Biochemist: A tryptophan sits in an aromatic-rich loop of our target, a bacterial DUF6948 domain-containing protein. How does our 93-residue minibinder meet it?

Target: MIGKTCIIRTNSAGVFLGTVKERKGKEVLLTDARRIWYWDGAATLSQLANEGTSKPGNCKFPAPVAEVLLTEAIEIIPATEAAIASIAAVPAWKK

Starting binder: SERVKELLEEIKKLREEAKKYVDDDILEPIGKMIEKMYDVIDEPDDALIAELLFQLANALQFLAEEIEGSEELKEKIEALRKEIVEEEEKVSQ

In silico complex, binder last:
């Protein structure tokens, strides 16, 4: 998983897409990470990781951050190049 | 599942109470998730139900964090989030 861009589900911090820089136990250090607050256009995280979203305008993804340490990762799903591009095309959700 | 339906009704009530405290940007996704759940609740697809329960729990965590001016409402939302996580775990087994 190191160096791959993955969708990460956490126990209590939500979902991210990011490049895995480091892992220790349940901890995952991500670079170029983007929180996936609310997604539409995919039924499951597996579909989102394989295909991305068919409805990028309906998604609520904040702007990316350079790094985030996730302290309780429970699923790490490698994303396809198509999914990465799809998610990157979602506009940043700002207030 | 009758338990999921009960949880959805409680989420709807708390979403209505939260309208006094937070913007629609946070509440709209919760409403959409409830609608999606009702669309699939009678289908035997535990993986999809578990994913939607997870999305709802995630959204309730952020909703509770955004509430200012009602610790009682924040506590209700956190309690409901925990119930949803328990049900998601049961559905995933």

Structural biologist: That is target Trp37, contacted by the binder's second and third helices. Every structure here, and every gain, loss or tie, is a computed estimate rather than a measurement.

Biochemist: The first mutant changes the binder with D25F, E51Q, F54M and Q55E. How does it fare?

Structural biologist: It scores below the start, with no reliable pose. The original side chains touch target Trp93, Thr44, Arg9, Val15 and Trp39, so much of the interface changes at once.

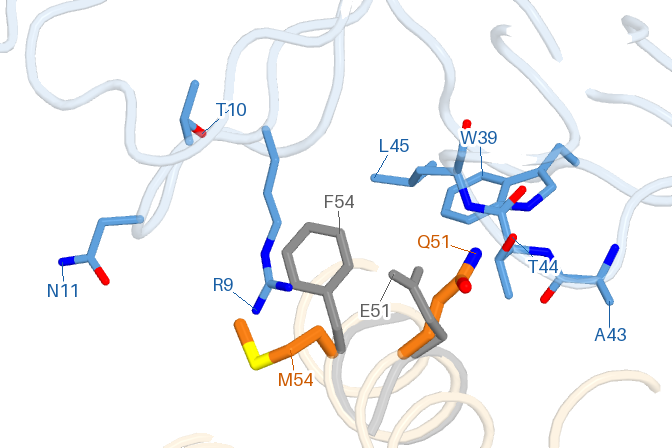
F54M and E51Q overlaid on the earlier pose near target Arg9, Trp39 and Thr44, with old side chains gray, new ones orange and target residues blue. Dashes in these pictures mark polar contacts in a single prediction; the text goes by what most predictions agree on, which may be fewer bonds.

Biochemist: What about L48F, F54M, Q61N and E88M?

Structural biologist: This comes out behind the start, and its placement is uncertain. Methionine cannot reproduce binder Glu88's salt bridge with target Arg9, which may contribute.

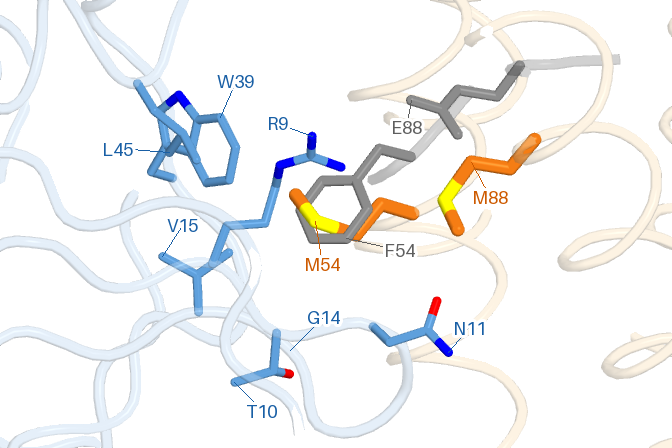
F54M and E88M near target Arg9, Val15 and Trp39.

Biochemist: And P29D, Q55V, A57V and F62Y?

Structural biologist: They score below the start, without a dependable pose. Binder Pro29 originally rests against target Tyr38 and Lys60, Gln55 against Trp39, and Phe62 against Trp37. No single change can be blamed.

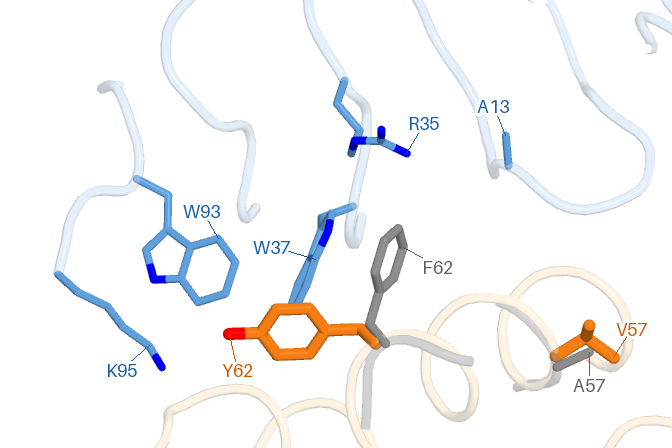
F62Y and A57V overlaid on the earlier pose near target Trp37 and Trp93.

Biochemist: Next, D25A, E51Y and E88D?

Structural biologist: The prediction puts this behind the start and cannot settle on a pose. Aspartate keeps binder Glu88's charge but is shorter, so it might struggle to reach target Arg9.

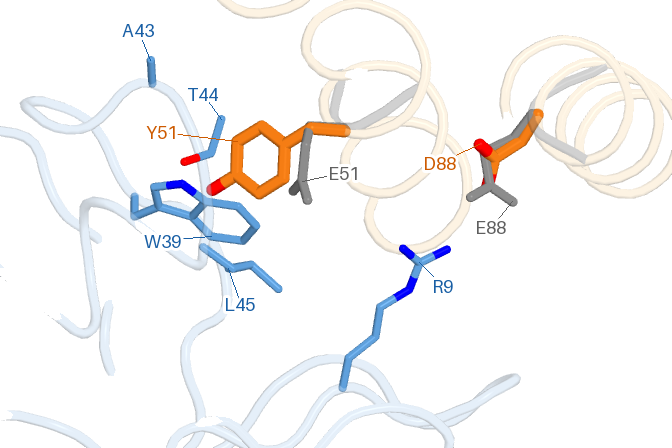
E51Y and E88D overlaid on the earlier pose near target Arg9 and Thr44.

Biochemist: How about P29L, E51Y, Q55Y and E88Q?

Structural biologist: That mutant scores below the start, with its position unresolved. Bulky rings replace the side chains beside target Thr44 and Trp39, and Arg9's partner loses its charge. Either could matter.

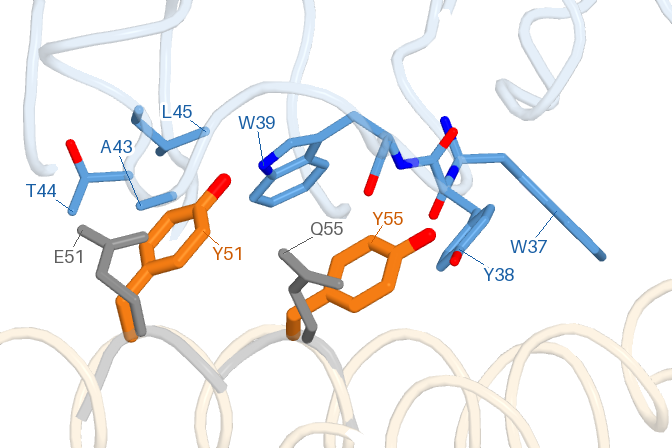
E51Y and Q55Y overlaid on the earlier pose near target Trp39 and Thr44.

Biochemist: L48K, Q55E and E66L?

Structural biologist: They come out behind, so the start remains the best design so far. Charges replace neutral side chains beside target Ala43 and Trp39, but without a trustworthy pose the cause is unclear.

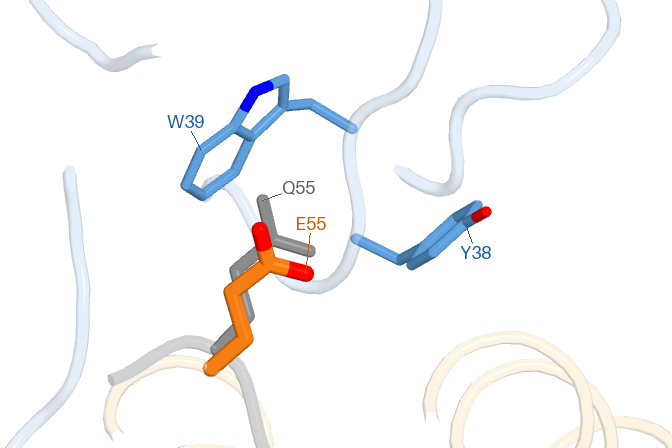
Q55E beside target Tyr38 and Trp39.

Biochemist: What happens with A59V, Q61N and F62W?

Structural biologist: This scores above the start, and all three carry forward. In the third helix, binder Phe62 lay against target Trp37; the larger tryptophan also reaches Tyr38, Lys60 and Trp93. Binder Val59 adds a contact with target Tyr38, while Asn61 preserves the hydrogen bond to target Ser12's backbone. Binder Asp25 now forms a salt bridge with target Lys60 and a hydrogen bond with Trp93. Broader aromatic packing plausibly helps, though the changes share the credit.

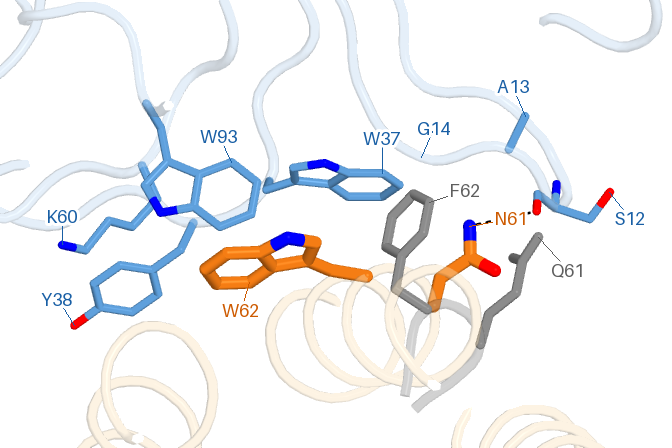
F62W and Q61N near target Ser12, Trp37, Tyr38, Lys60 and Trp93.

Biochemist: From there, F54M and Q55R?

Structural biologist: The pair comes out far ahead and becomes the best design so far. Binder Met54 keeps phenylalanine's contacts with target Arg9 and Leu45 but gives up Val15 and Trp39. Binder Arg55 lies along target Trp39 and hydrogen-bonds to its backbone, where glutamine bonded to Ala43's. Arginine's long chain and flat, charged tip suit an aromatic neighbour. F54M also appears in earlier losing mutants, so its value may depend on context.

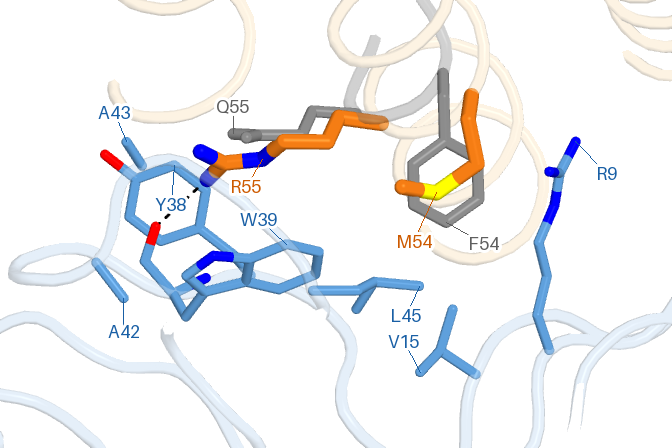
F54M and Q55R near target Arg9, Trp39 and Leu45.

Biochemist: Now P29N, N61G, E65K and V85K?

Structural biologist: They score far below the best design so far, with no credible pose. Glycine removes the side chain binder Asn61 offers target Ser12 and Trp37, and can weaken a helix. E65K also reverses a charge beside target Trp37.

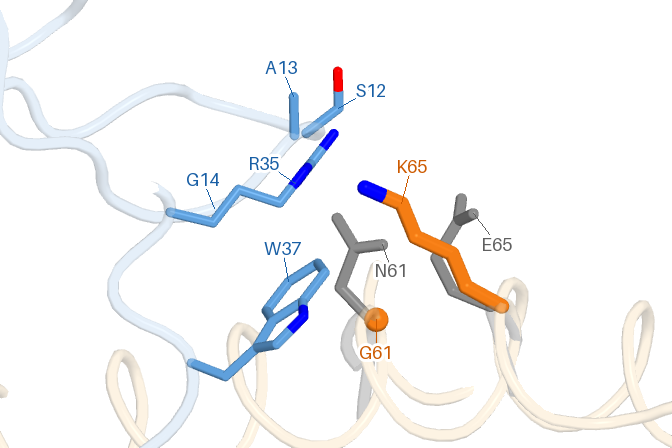
N61G and E65K overlaid on the earlier pose near target Ser12 and Trp37.

Biochemist: What do E51F, N61F and E66M do?

Structural biologist: They come out far behind. Binder Phe51 touches target Trp39, Ala43 and Thr44, and Phe61 touches Ser12 and Ala13, but the hydrogen bonds to the target backbone at Leu45 and Ser12 disappear. Binder Met66 stays against target Trp93, while Trp62 loses target Tyr38, Lys60 and Trp93. Nonpolar rings seem poor substitutes for those polar contacts.

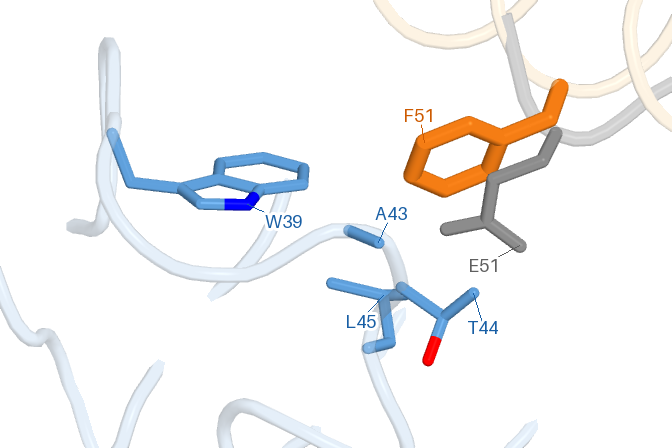
E51F near target Trp39, Ala43, Thr44 and Leu45.

Biochemist: And I26L, M54I, V59F and E88W?

Structural biologist: This scores far below the best design so far, and the binder shifts. Its Leu26 retains target Trp93, but Ile54 loses target Leu45, Phe59 trades target Tyr38 for Trp37, and Trp88 makes no lasting contact. Binder Glu51 takes over the salt bridge to target Arg9, while Asp25 loses its bonds to target Lys60 and Trp93. The new shapes may not fit the earlier arrangement.

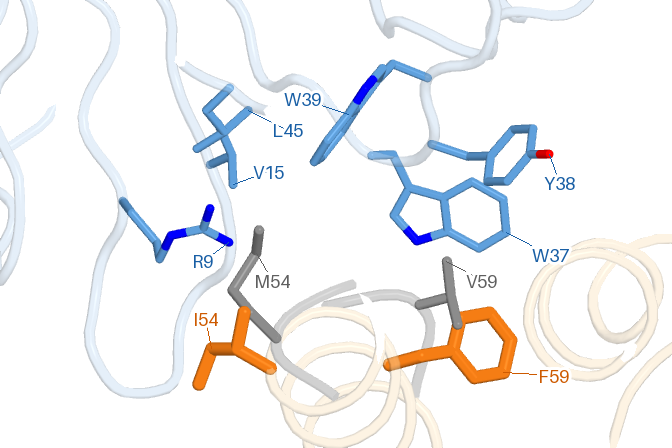
M54I and V59F near target Arg9, Trp37, Tyr38 and Leu45.

Biochemist: What about E51V with E88K?

Structural biologist: The mutant falls far behind and cannot be placed reliably. Valine's side chain cannot hydrogen-bond to target Leu45's backbone as glutamate does, and lysine would be expected to repel target Arg9.

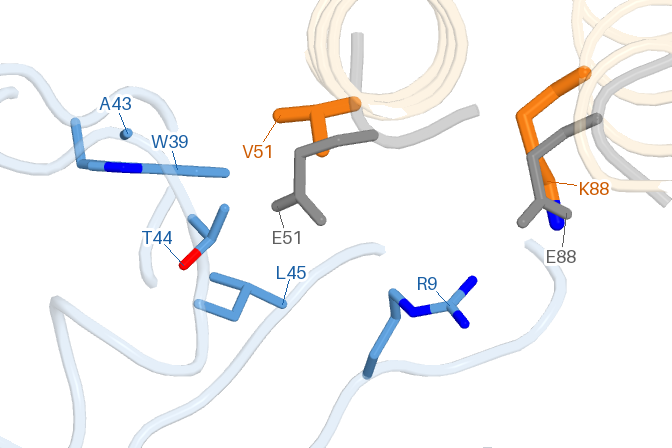
E51V and E88K near target Arg9, Thr44 and Leu45.

Biochemist: D25E and P29M, in the second helix?

Structural biologist: They score below the best design so far. Binder Glu25 keeps aspartate's bonds to target Lys60 and Trp93, and Met29 adds target Lys60 to proline's contact with Tyr38. Binder Trp62 loses target Tyr38, and Glu66 loses target Trp93, but the contacts give no clear explanation.

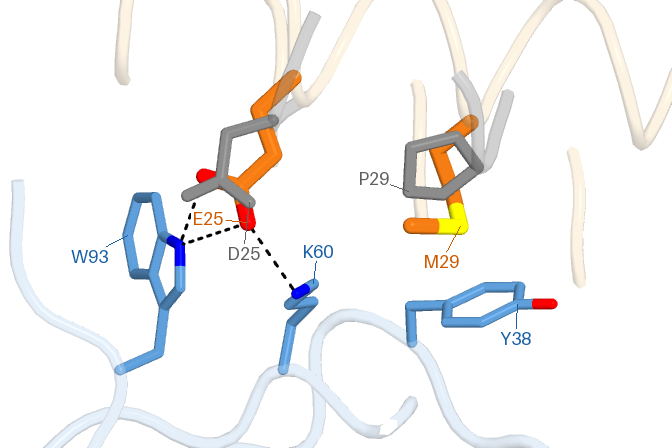
D25E and P29M near target Tyr38, Lys60 and Trp93.

Biochemist: How do D23L, E51S, N61M and E88I compare?

Structural biologist: They come out far behind, with no convincing pose. The side chains that bond to target Leu45, Ser12 and Arg9 are all shortened or made nonpolar, a likely reason.

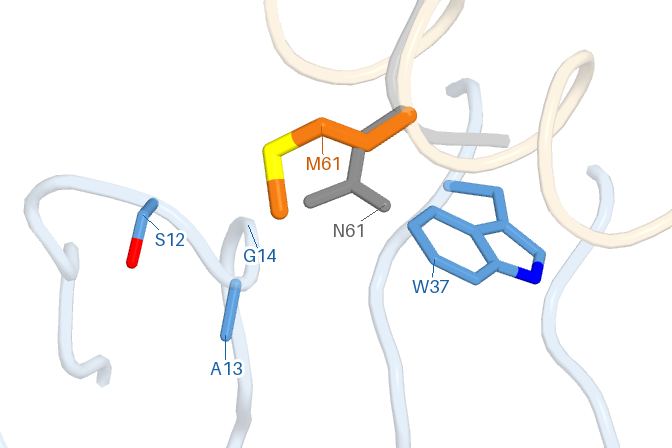
N61M overlaid on the earlier pose near target Ser12, Gly14 and Trp37.

Biochemist: And D23P with L27P?

Structural biologist: This scores above the best design so far and replaces it. Neither original residue steadily touches the target. Binder Pro23, in a loop, now meets target Lys95; Pro27, early in the second helix, stays out of contact. Binder Asp25 loses its salt bridge to target Lys60. The prolines might stiffen this turn, but contacts alone hardly explain the gain.

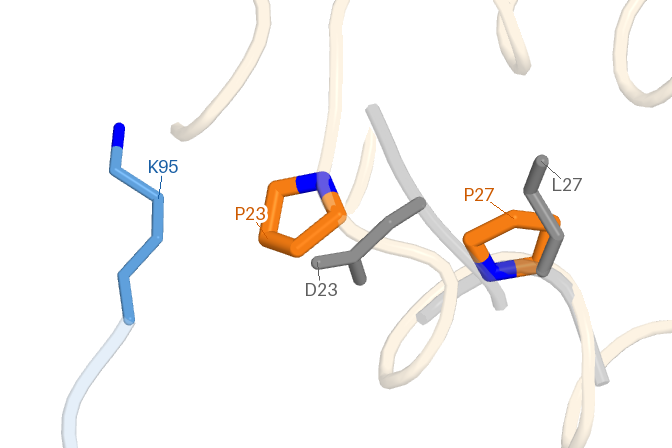
D23P and L27P, with target Lys95.

Biochemist: On that design, D25E, P29M, Y38E and R81Q?

Structural biologist: The mutant comes out ahead, and all four are kept. Binder Glu25 restores the salt bridge to target Lys60, and Met29 lies against target Tyr38 and Lys60. The binder's own position 38 stays off the interface, and its Gln81 keeps arginine's contacts with target Asn11 and Ser12. Binder Asn61 gains a hydrogen bond to target Gly14's backbone, while Val59 and Trp62 lose target Tyr38. D25E and P29M scored lower earlier, so the prolines or the accompanying changes presumably make the difference.

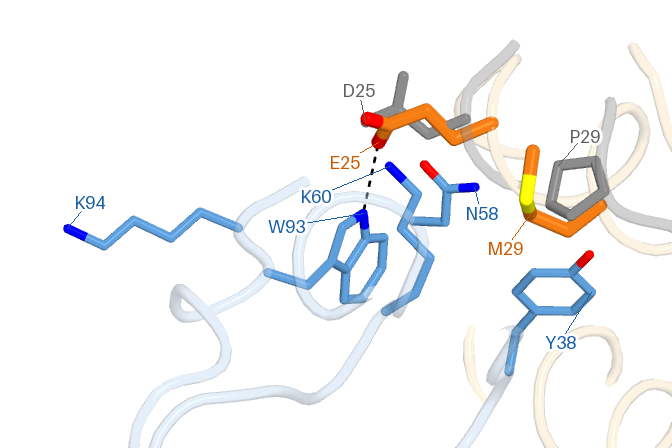
D25E and P29M near target Tyr38, Lys60 and Trp93.

Biochemist: Which design is best overall?

Structural biologist: That last mutant, which scores far above the start and has a confidently predicted interface.

Final binder: SERVKELLEEIKKLREEAKKYVPDEIPEMIGKMIEKMEDVIDEPDDALIAELLMRLANVLNWLAEEIEGSEELKEKIEALQKEIVEEEEKVSQ

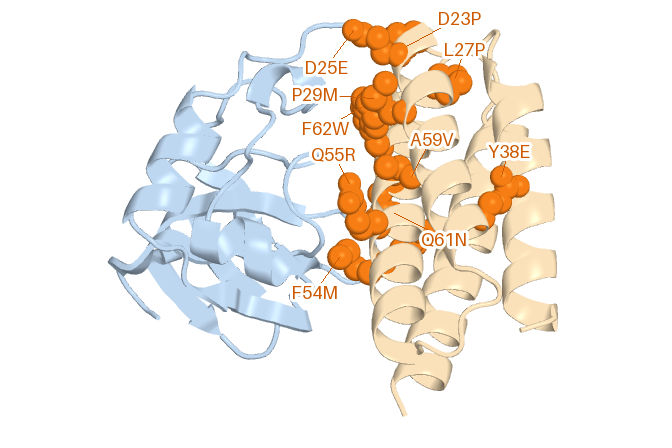
The final complex, target pale blue and binder pale orange, with side chains that differ from the start as orange spheres.

Biochemist: So what does this target want from a binder?

Structural biologist: The predictions favor long or broad side chains against its aromatics: binder Trp62 against target Trp37 and Trp93, Arg55 along target Trp39, and Met29 and Met33 on target Tyr38. Flexible binder Met54 suits target Arg9 and Leu45, and a proline at 23 meets target Lys95.

They also favor polar partners for the target's backbone: binder Glu51 for Leu45, Asn58 for Val15, Ile36 and Trp37, Asn61 for Ser12 and Gly14, and Gln81 for Asn11. Charges pair up around these, with binder Glu88 at target Arg9, Glu25 at Lys60, Glu66 and Glu68 at Lys95, and binder Lys36 at target Asp40.

They disfavor replacing binder Glu51 or Glu88, or putting glycine or a nonpolar side chain at 61. Every such mutant scores lower, although each carries other changes too, so the evidence lies in the pattern.